# Minibinder variants against a Bacteroidota transposase IS200-like domain-containing protein

The target is a transposase IS200-like domain-containing protein from Bacteroidota.

Target sequence: MKDYRQNMEAQKFYHVFNRGINSEQIFKCESNYFFFMRRCKEILPESMHVFAYCLMPTHFHLLVKIKENTKPAESFRRLFTSYSKAINNQERRHGGLFEKPFRRLHVDSESYLRQVVLYIHRNPIHHGIKKKPEDWEFSSFSDILNNKPAFENIFDTVDWFENRDNFFYCHKQEIMHYHDIDIE

Starting binder sequence: MNLFGIYSKTEETKERLYKEFAKLQEKYLKINKKKVDGDKLDEDDKEFLDFHAEMSEIFAELLQ

The predicted pose of the binder on its target:
Amino acid sequence: MKDYRQNMEAQKFYHVFNRGINSEQIFKCESNYFFFMRRCKEILPESMHVFAYCLMPTHFHLLVKIKENTKPAESFRRLFTSYSKAINNQERRHGGLFEKPFRRLHVDSESYLRQVVLYIHRNPIHHGIKKKPEDWEFSSFSDILNNKPAFENIFDTVDWFENRDNFFYCHKQEIMHYHDIDIE
Amino acid sequence: MNLFGIYSKTEETKERLYKEFAKLQEKYLKINKKKVDGDKLDEDDKEFLDFHAEMSEIFAELLQ
Repeated sequence: MKDYRQNMEAQKFYHVFNRGINSEQIFKCESNYFFFMRRCKEILPESMHVFAYCLMPTHFHLLVKIKENTKPAESFRRLFTSYSKAINNQERRHGGLFEKPFRRLHVDSESYLRQVVLYIHRNPIHHGIKKKPEDWEFSSFSDILNNKPAFENIFDTVDWFENRDNFFYCHKQEIMHYHDIDIE
Repeated sequence: MNLFGIYSKTEETKERLYKEFAKLQEKYLKINKKKVDGDKLDEDDKEFLDFHAEMSEIFAELLQ
């Protein structure tokens, strides 16, 4: 059984996941995606480098590397609290928006890193809301395709696939081996 | 340039975004009426005003 509540150690990579309580949508309308990303850009770089992301209606995925001498769990708590307060105000609702605790798993090899990147970018396909990764606006795949990264390190992932052509080739392949990615 | 690097929106998308912004404006006007009437703003009102300011910037970018 994997420990989804791992302590996030400096200089290590983590696959981070959270979702709405009772499968509730965390993004209630289109502008909420932009608001959440703005909060991510303001808060997360204090403690981590973001390499990949996908924002789905009911959940999100991140691939991050933790910076030295930081409190990454505290950064996530600030993010979730800030976003939840705004959405609760918007929707006239009370209580938590996100499940607790958020899930994170250490990603400890290059092969695993590539699998997580593919999984994150193809999450809309996995959940059946889009047919191709380029059809989903709210992911770092879109950032790479359009050469407009939300975070400084998003383009670093292209090198993990050798080059841009191979990066896109790998994302087009049918993926049948998510056996080791069970964070959802 | 928006937060995701996407410039143009279709007319359908802009219409949806205008409807979203209109809902925010309704709540903003209620809070602004509290200020005009001399009522004190509570913490929820202050948090909404911060949110509204941020969303106004986002909508300005998206609806260009």

All structures and binding effects here are computed estimates that only experiments could confirm.

## L3E, E20L and E47Q

In the starting binder, L3 rests against target F34, E20 hydrogen-bonds to target S31 and the backbone of E30 and S31, and E47 forms a salt bridge with target K85. The variant is predicted to perform far worse than the running best, which is still the starting design. It has no reliable pose. Each substitution removes chemistry that suits its partner, so none can be singled out.

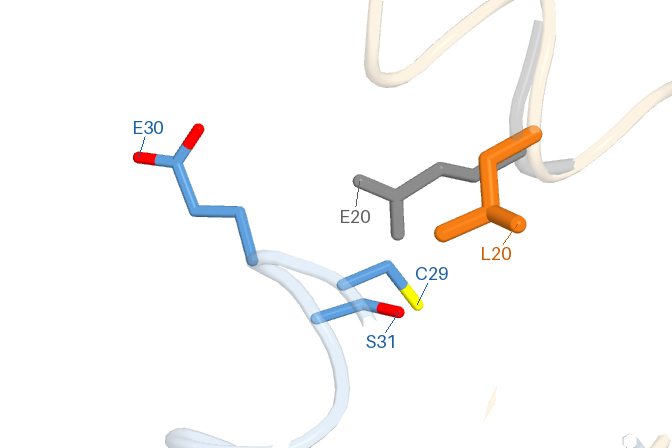
E20L beside target C29, E30 and S31, overlaid on the earlier pose, with the old side chain gray, the new one orange and target residues blue. Dashes in these pictures mark polar contacts in a single prediction; the text follows the consensus of the predictions, so the two can differ.

## L17G, D44H and F48Y

Binder L17 grazes target E30, D44 makes a backbone hydrogen bond with target N89, and F48 lies against N89. Compared with the running best, these substitutions produce looser predicted binding. The placement is too uncertain to read contacts from. Glycine may destabilize the first helix, though the changes near N89 could also matter.

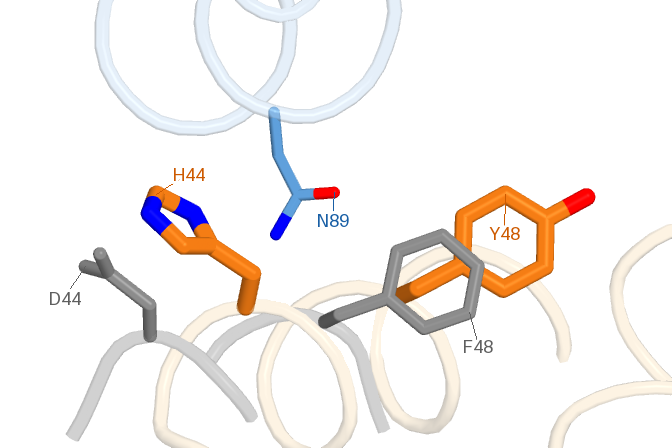
D44H and F48Y with target N89.

## E20K and E57G

Binder E20 hydrogen-bonds to target E30 and S31, while E57 pairs with target R38. The modelled variant performs far worse than the running best, with no dependable pose. Lysine cannot accept hydrogen bonds as a carboxylate does, and glycine gives up a salt bridge and helix stability. Either could explain the drop.

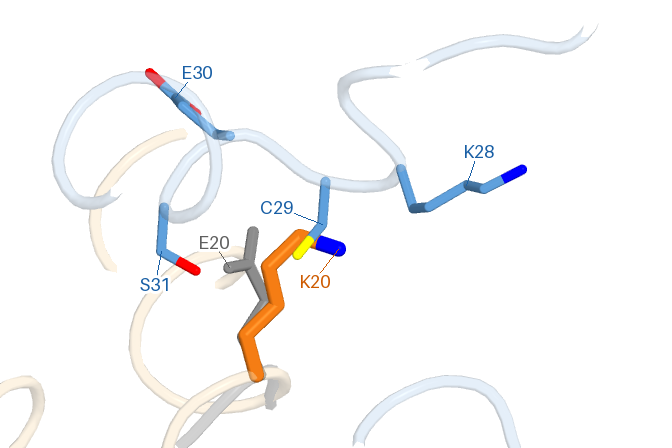
E20K near target K28, C29, E30 and S31, superimposed on the earlier pose.

## I6M

I6, in the binder's N-terminal loop, touches target E137. For this binder, I6M is predicted to be binding-neutral. The methionine holds no lasting target contact, which suggests that the isoleucine's contact contributes little.

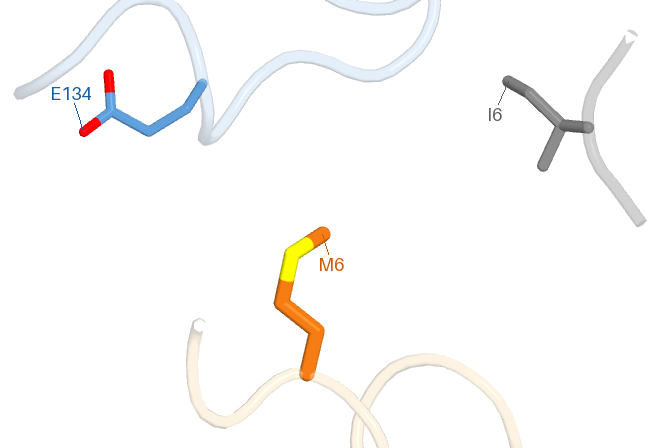
I6M and target E134, with the old binder overlaid on the new pose.

## I6L

Leucine now replaces the same binder isoleucine next to target E137. The I6L variant is expected to perform on par with the running best. L6 has no consistent partner, while binder L17 gains a contact with target S31 and binder M55 loses one. Position 6 appears indifferent among these hydrophobic side chains.

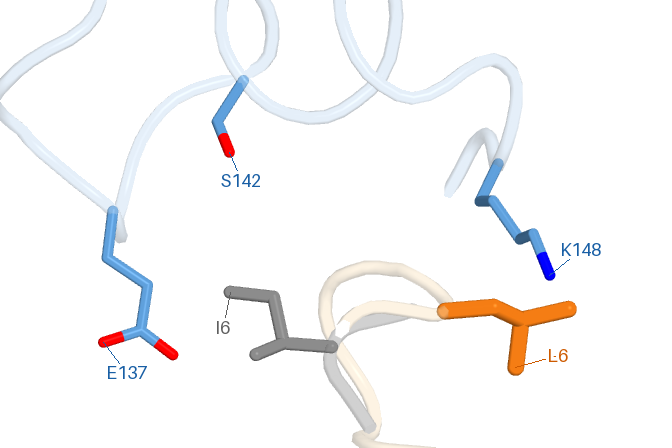
I6L with target E137, S142 and K148.

## L3D, M55Q and F59T

Binder L3 meets target F34, M55 lies across target S31 and F35, and F59 covers S31. Together, the substitutions produce much looser computed binding than the running best, and no trustworthy pose emerges. All three make hydrophobic positions polar, probably a poor match for the target's two phenylalanines.

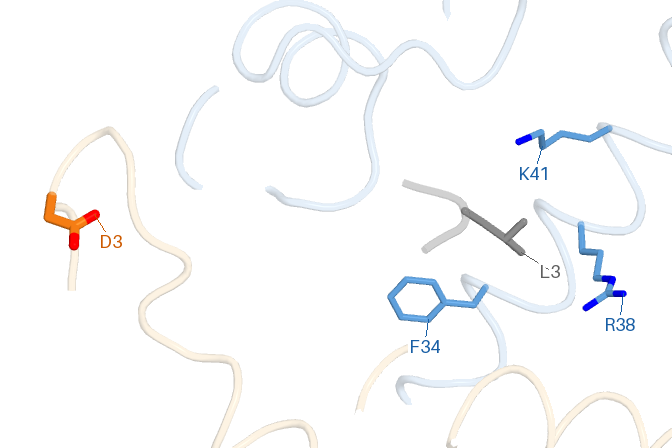
L3D near target F34, R38 and K41, placed on the earlier pose.

## Y7L and F59L

Binder Y7 has no stable target contact, and F59 sits against target S31. In the prediction, the variant performs worse than the running best. Its pose is unresolved. Leucine may fill the space over S31 less well than a ring, but an effect of Y7L on the loop cannot be excluded.

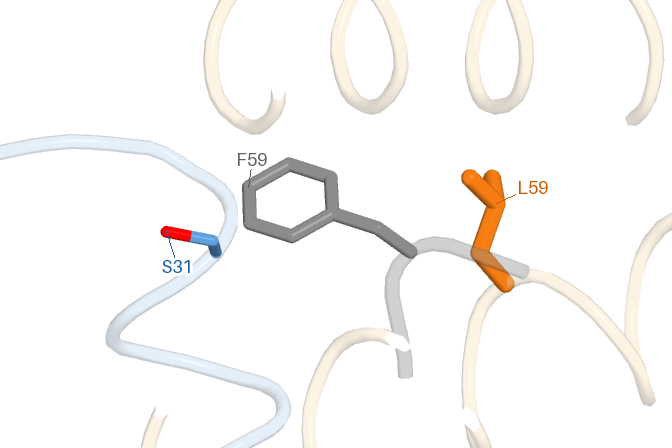
F59L beside target S31.

## I6D, I58W and F59V

Binder I6 touches target E137, I58 nestles among target F34, F35 and R38, and F59 contacts S31. This combination is predicted to hinder binding severely, and it yields no credible pose. Tryptophan may crowd the aromatic patch, valine may leave a gap, and aspartate may repel E137. Their effects cannot be separated.

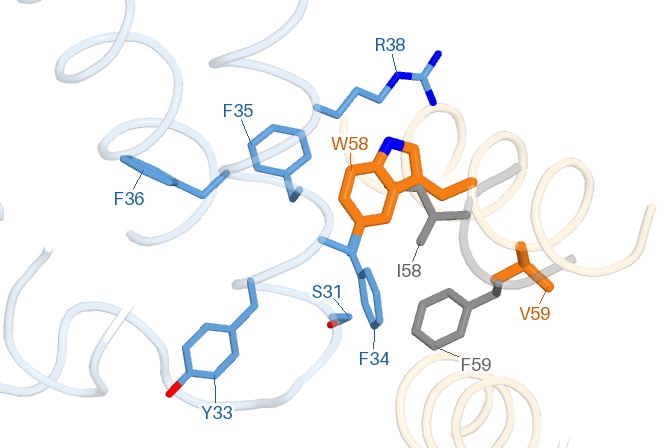
I58W and F59V with target S31, Y33, F34, F35, F36 and R38.

## F21R

F21, on the binder's first helix, makes no sustained contact with the target. The F21R variant is predicted to perform better than the running best and takes its place. The pose shifts, but R21 also lacks a steady partner, so its contacts do not explain the gain.

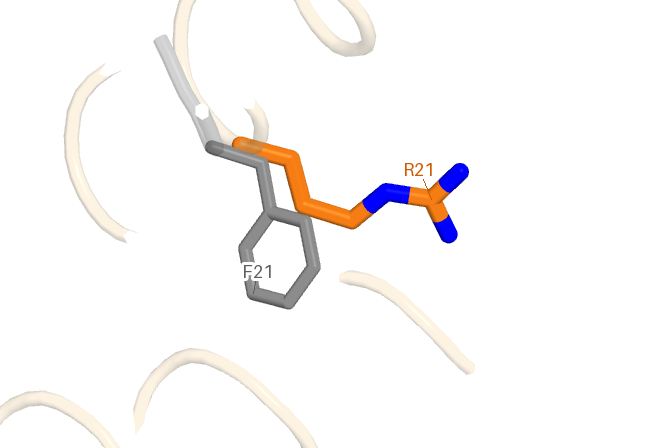
F21R, with no target residue close enough to be drawn.

## E20W and D44L

Binder E20 lies against target C29 and S31 and hydrogen-bonds to E30 and S31, while D44 has its backbone bond with target N89. The pair produces far looser modelled binding than the running best. No pose can be trusted. A bulky ring probably cannot replace the carboxylate's hydrogen bonds, although D44L may share the blame.

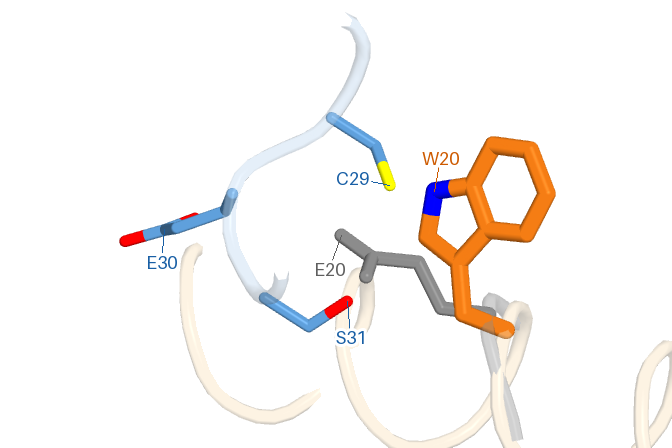
E20W near target C29, E30 and S31, overlaid on the earlier pose.

## D44Y and E54Q

Binder D44 bonds through the backbone with target N89. Binder E54 touches target F35 and forms salt bridges with R38 and R39, though it also lies near the like-charged E42. The variant is computed to perform worse than the running best.

Y44 keeps the backbone bond and leans on N89, whereas Q54 retains only the F35 contact. Losing both salt bridges is the likeliest cause, apparently outweighing any relief from E42, but E54Q is not tested alone.

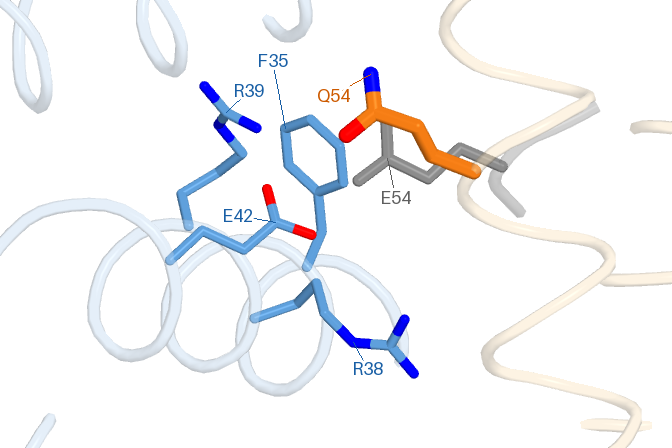
E54Q with target F35, R38, R39 and E42.

## I6M and I58L

In the current pose, binder I6 has no steady partner, and I58 contacts target F34, F35 and R38. The two substitutions are predicted to help binding, and the variant becomes the running best, carrying F21R with it.

M6 reaches target E137, and L58 keeps both phenylalanines but leaves R38. As the pose shifts, binder K27 and D44 lose their hydrogen bonds with target N89, and K27 bonds to the Q90 backbone instead. Binder E47 now lies against target K85, and F51 against N89. Leucine may seat the helix better, since I6M alone was neutral, but that comparison predates F21R.

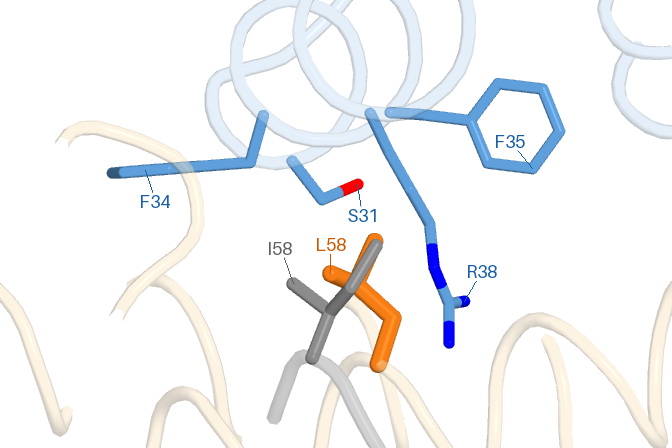
I58L with target S31, F34, F35 and R38.

## N2Y

Binder N2 makes a backbone hydrogen bond with target K41. The N2Y variant is expected to perform on par with the running best and is not kept. Y2 preserves the bond, which needs no particular side chain, and adds a contact with target K148 that seems to be worth little.

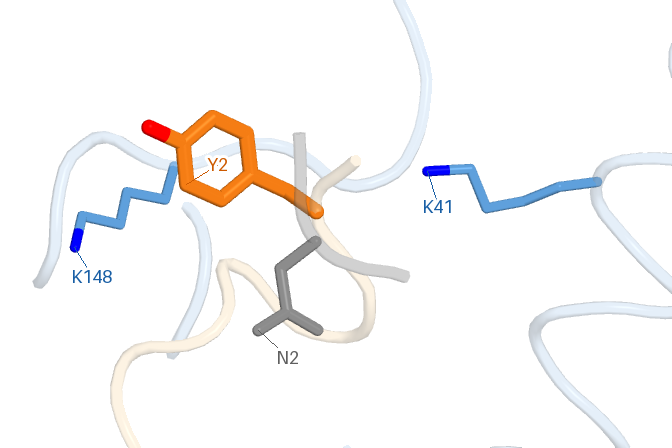
N2Y with target K41 and K148.

## N2Y, E20D and K27I

Binder N2 bonds with target K41, E20 hydrogen-bonds to target E30 and S31 while close to E30's negative charge, and K27 bonds to the target's Q90 backbone. These substitutions produce tighter predicted binding, and all three enter the new running best.

D20 keeps the hydrogen bonds without the close approach of like charges. I27 rests against target R92, and Y2 only brushes K41, P149 and A150. Binder L3 gains target M37 and K41, G5 gains a backbone bond with D143, and E47 loses its contact with K85. Since N2Y alone was neutral, the benefit plausibly comes from the shorter acid, from removing a lysine near R92, or from the combination.

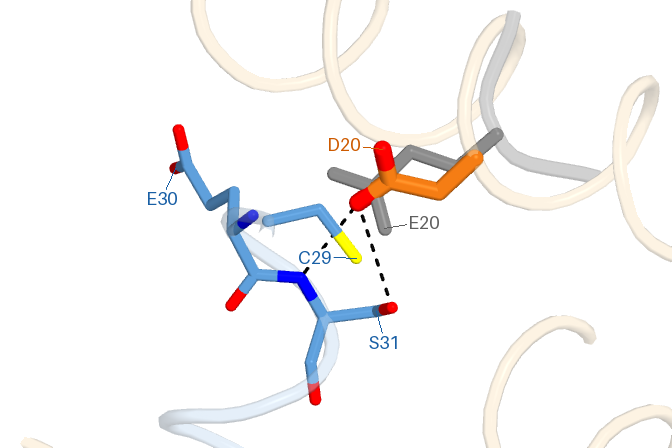
E20D with target C29, E30 and S31.

## Y7S and F48Y

Binder Y7 now lies against target F34, and F48 against target N89. The modelled variant performs on par with the running best and is set aside. Y48 keeps the N89 contact, so the extra hydroxyl seems tolerated. S7 only skims target N146, and binder L3 loses M37, but binder M6 moves onto F34, perhaps compensating.

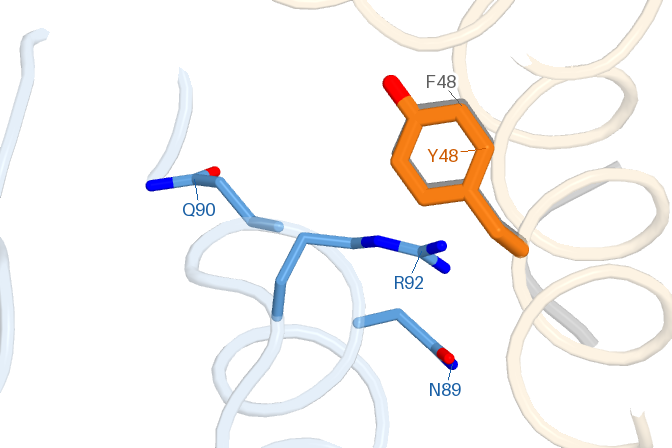
F48Y with target N89, Q90 and R92.

## Y7D

Aspartate replaces binder Y7, the ring that touches target F34. Y7D is predicted to be binding-neutral and is not carried forward. D7 forms a salt bridge with target K148, binder F4 gains E137, and binder L3 loses R38. With serine also tolerated here, the ring appears dispensable, and the new ion pair brings no evident net gain.

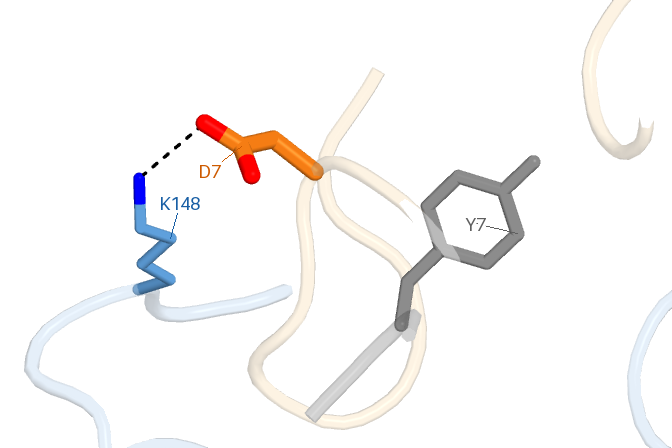
Y7D and target K148, with the old binder superimposed on the new pose.

## F59K

Binder F59 covers target S31 from the second helix. The F59K variant is predicted to perform far worse than the running best, with no reliable placement. This single substitution isolates the position: lysine probably puts a charge where hydrophobic bulk is needed. The poorer variants containing threonine, leucine or valine here fit a preference for the large ring.

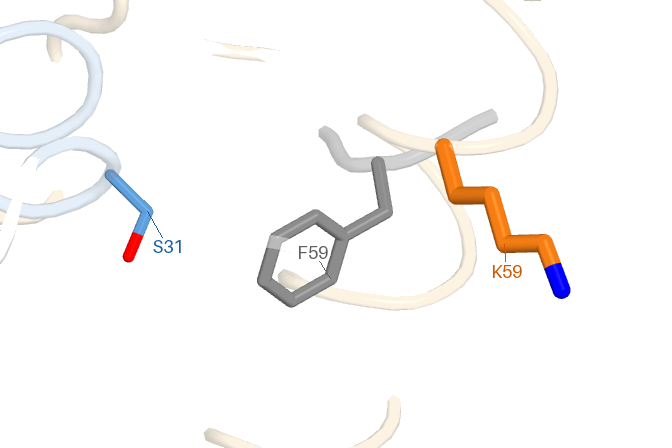
F59K beside target S31, placed on the earlier pose.

## L24F and F51Q

Binder L24 touches target Q90, and F51 spreads across target A86, N89 and Q90. Compared with the running best, the pair produces much looser computed binding. The pose is again uncertain. Glutamine gives up a broad aromatic surface, and phenylalanine may crowd Q90, so either may be responsible.

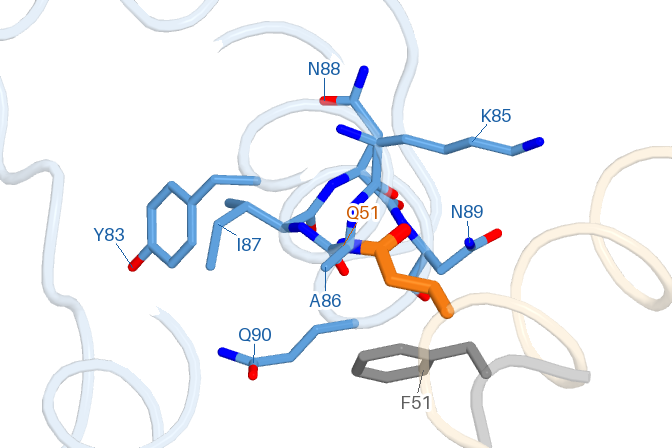
F51Q near target Y83, K85, A86, I87, N88, N89 and Q90, overlaid on the earlier pose.

## Final design

The best design overall carries N2Y, I6M, E20D, F21R, K27I and I58L. It is predicted to bind far better than the start, with a confidently modelled interface.

Final binder sequence: MYLFGMYSKTEETKERLYKDRAKLQEIYLKINKKKVDGDKLDEDDKEFLDFHAEMSELFAELLQ

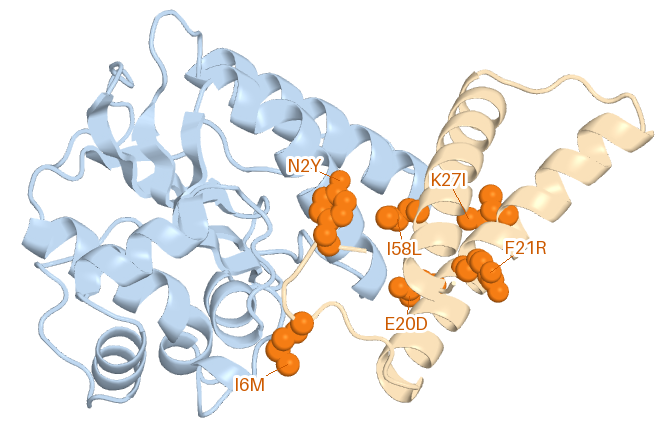
The final complex, with the target pale blue, the binder pale orange and side chains that differ from the start as orange spheres.

## What this target wants from a binder

The predictions favor hydrophobic cover over target F34, F35 and M37, supplied by binder L3, F4, L17, M55, L58 and L62. Binder F4, never varied, also reaches target Y33, Y53, L55 and F138. Aromatic rings suit binder position 59, over target S31, and positions 48 and 51, around target N89.

The favored polar anchors are an acid at binder position 20, aspartate in the best design, hydrogen-bonding to target E30 and S31, and binder E54 pairing with target R39. Binder R16 and D45 add salt bridges with target E30 and R92. Binder positions 2 and 7 tolerate change, as does position 6 among the hydrophobic residues tried.

The clearest thing to avoid is lysine at binder position 59. Evidence from combined substitutions also argues against removing the acids at 20 and 54, putting polar residues at 3, 51 or 55, oversizing 58, and placing glycine in the helices.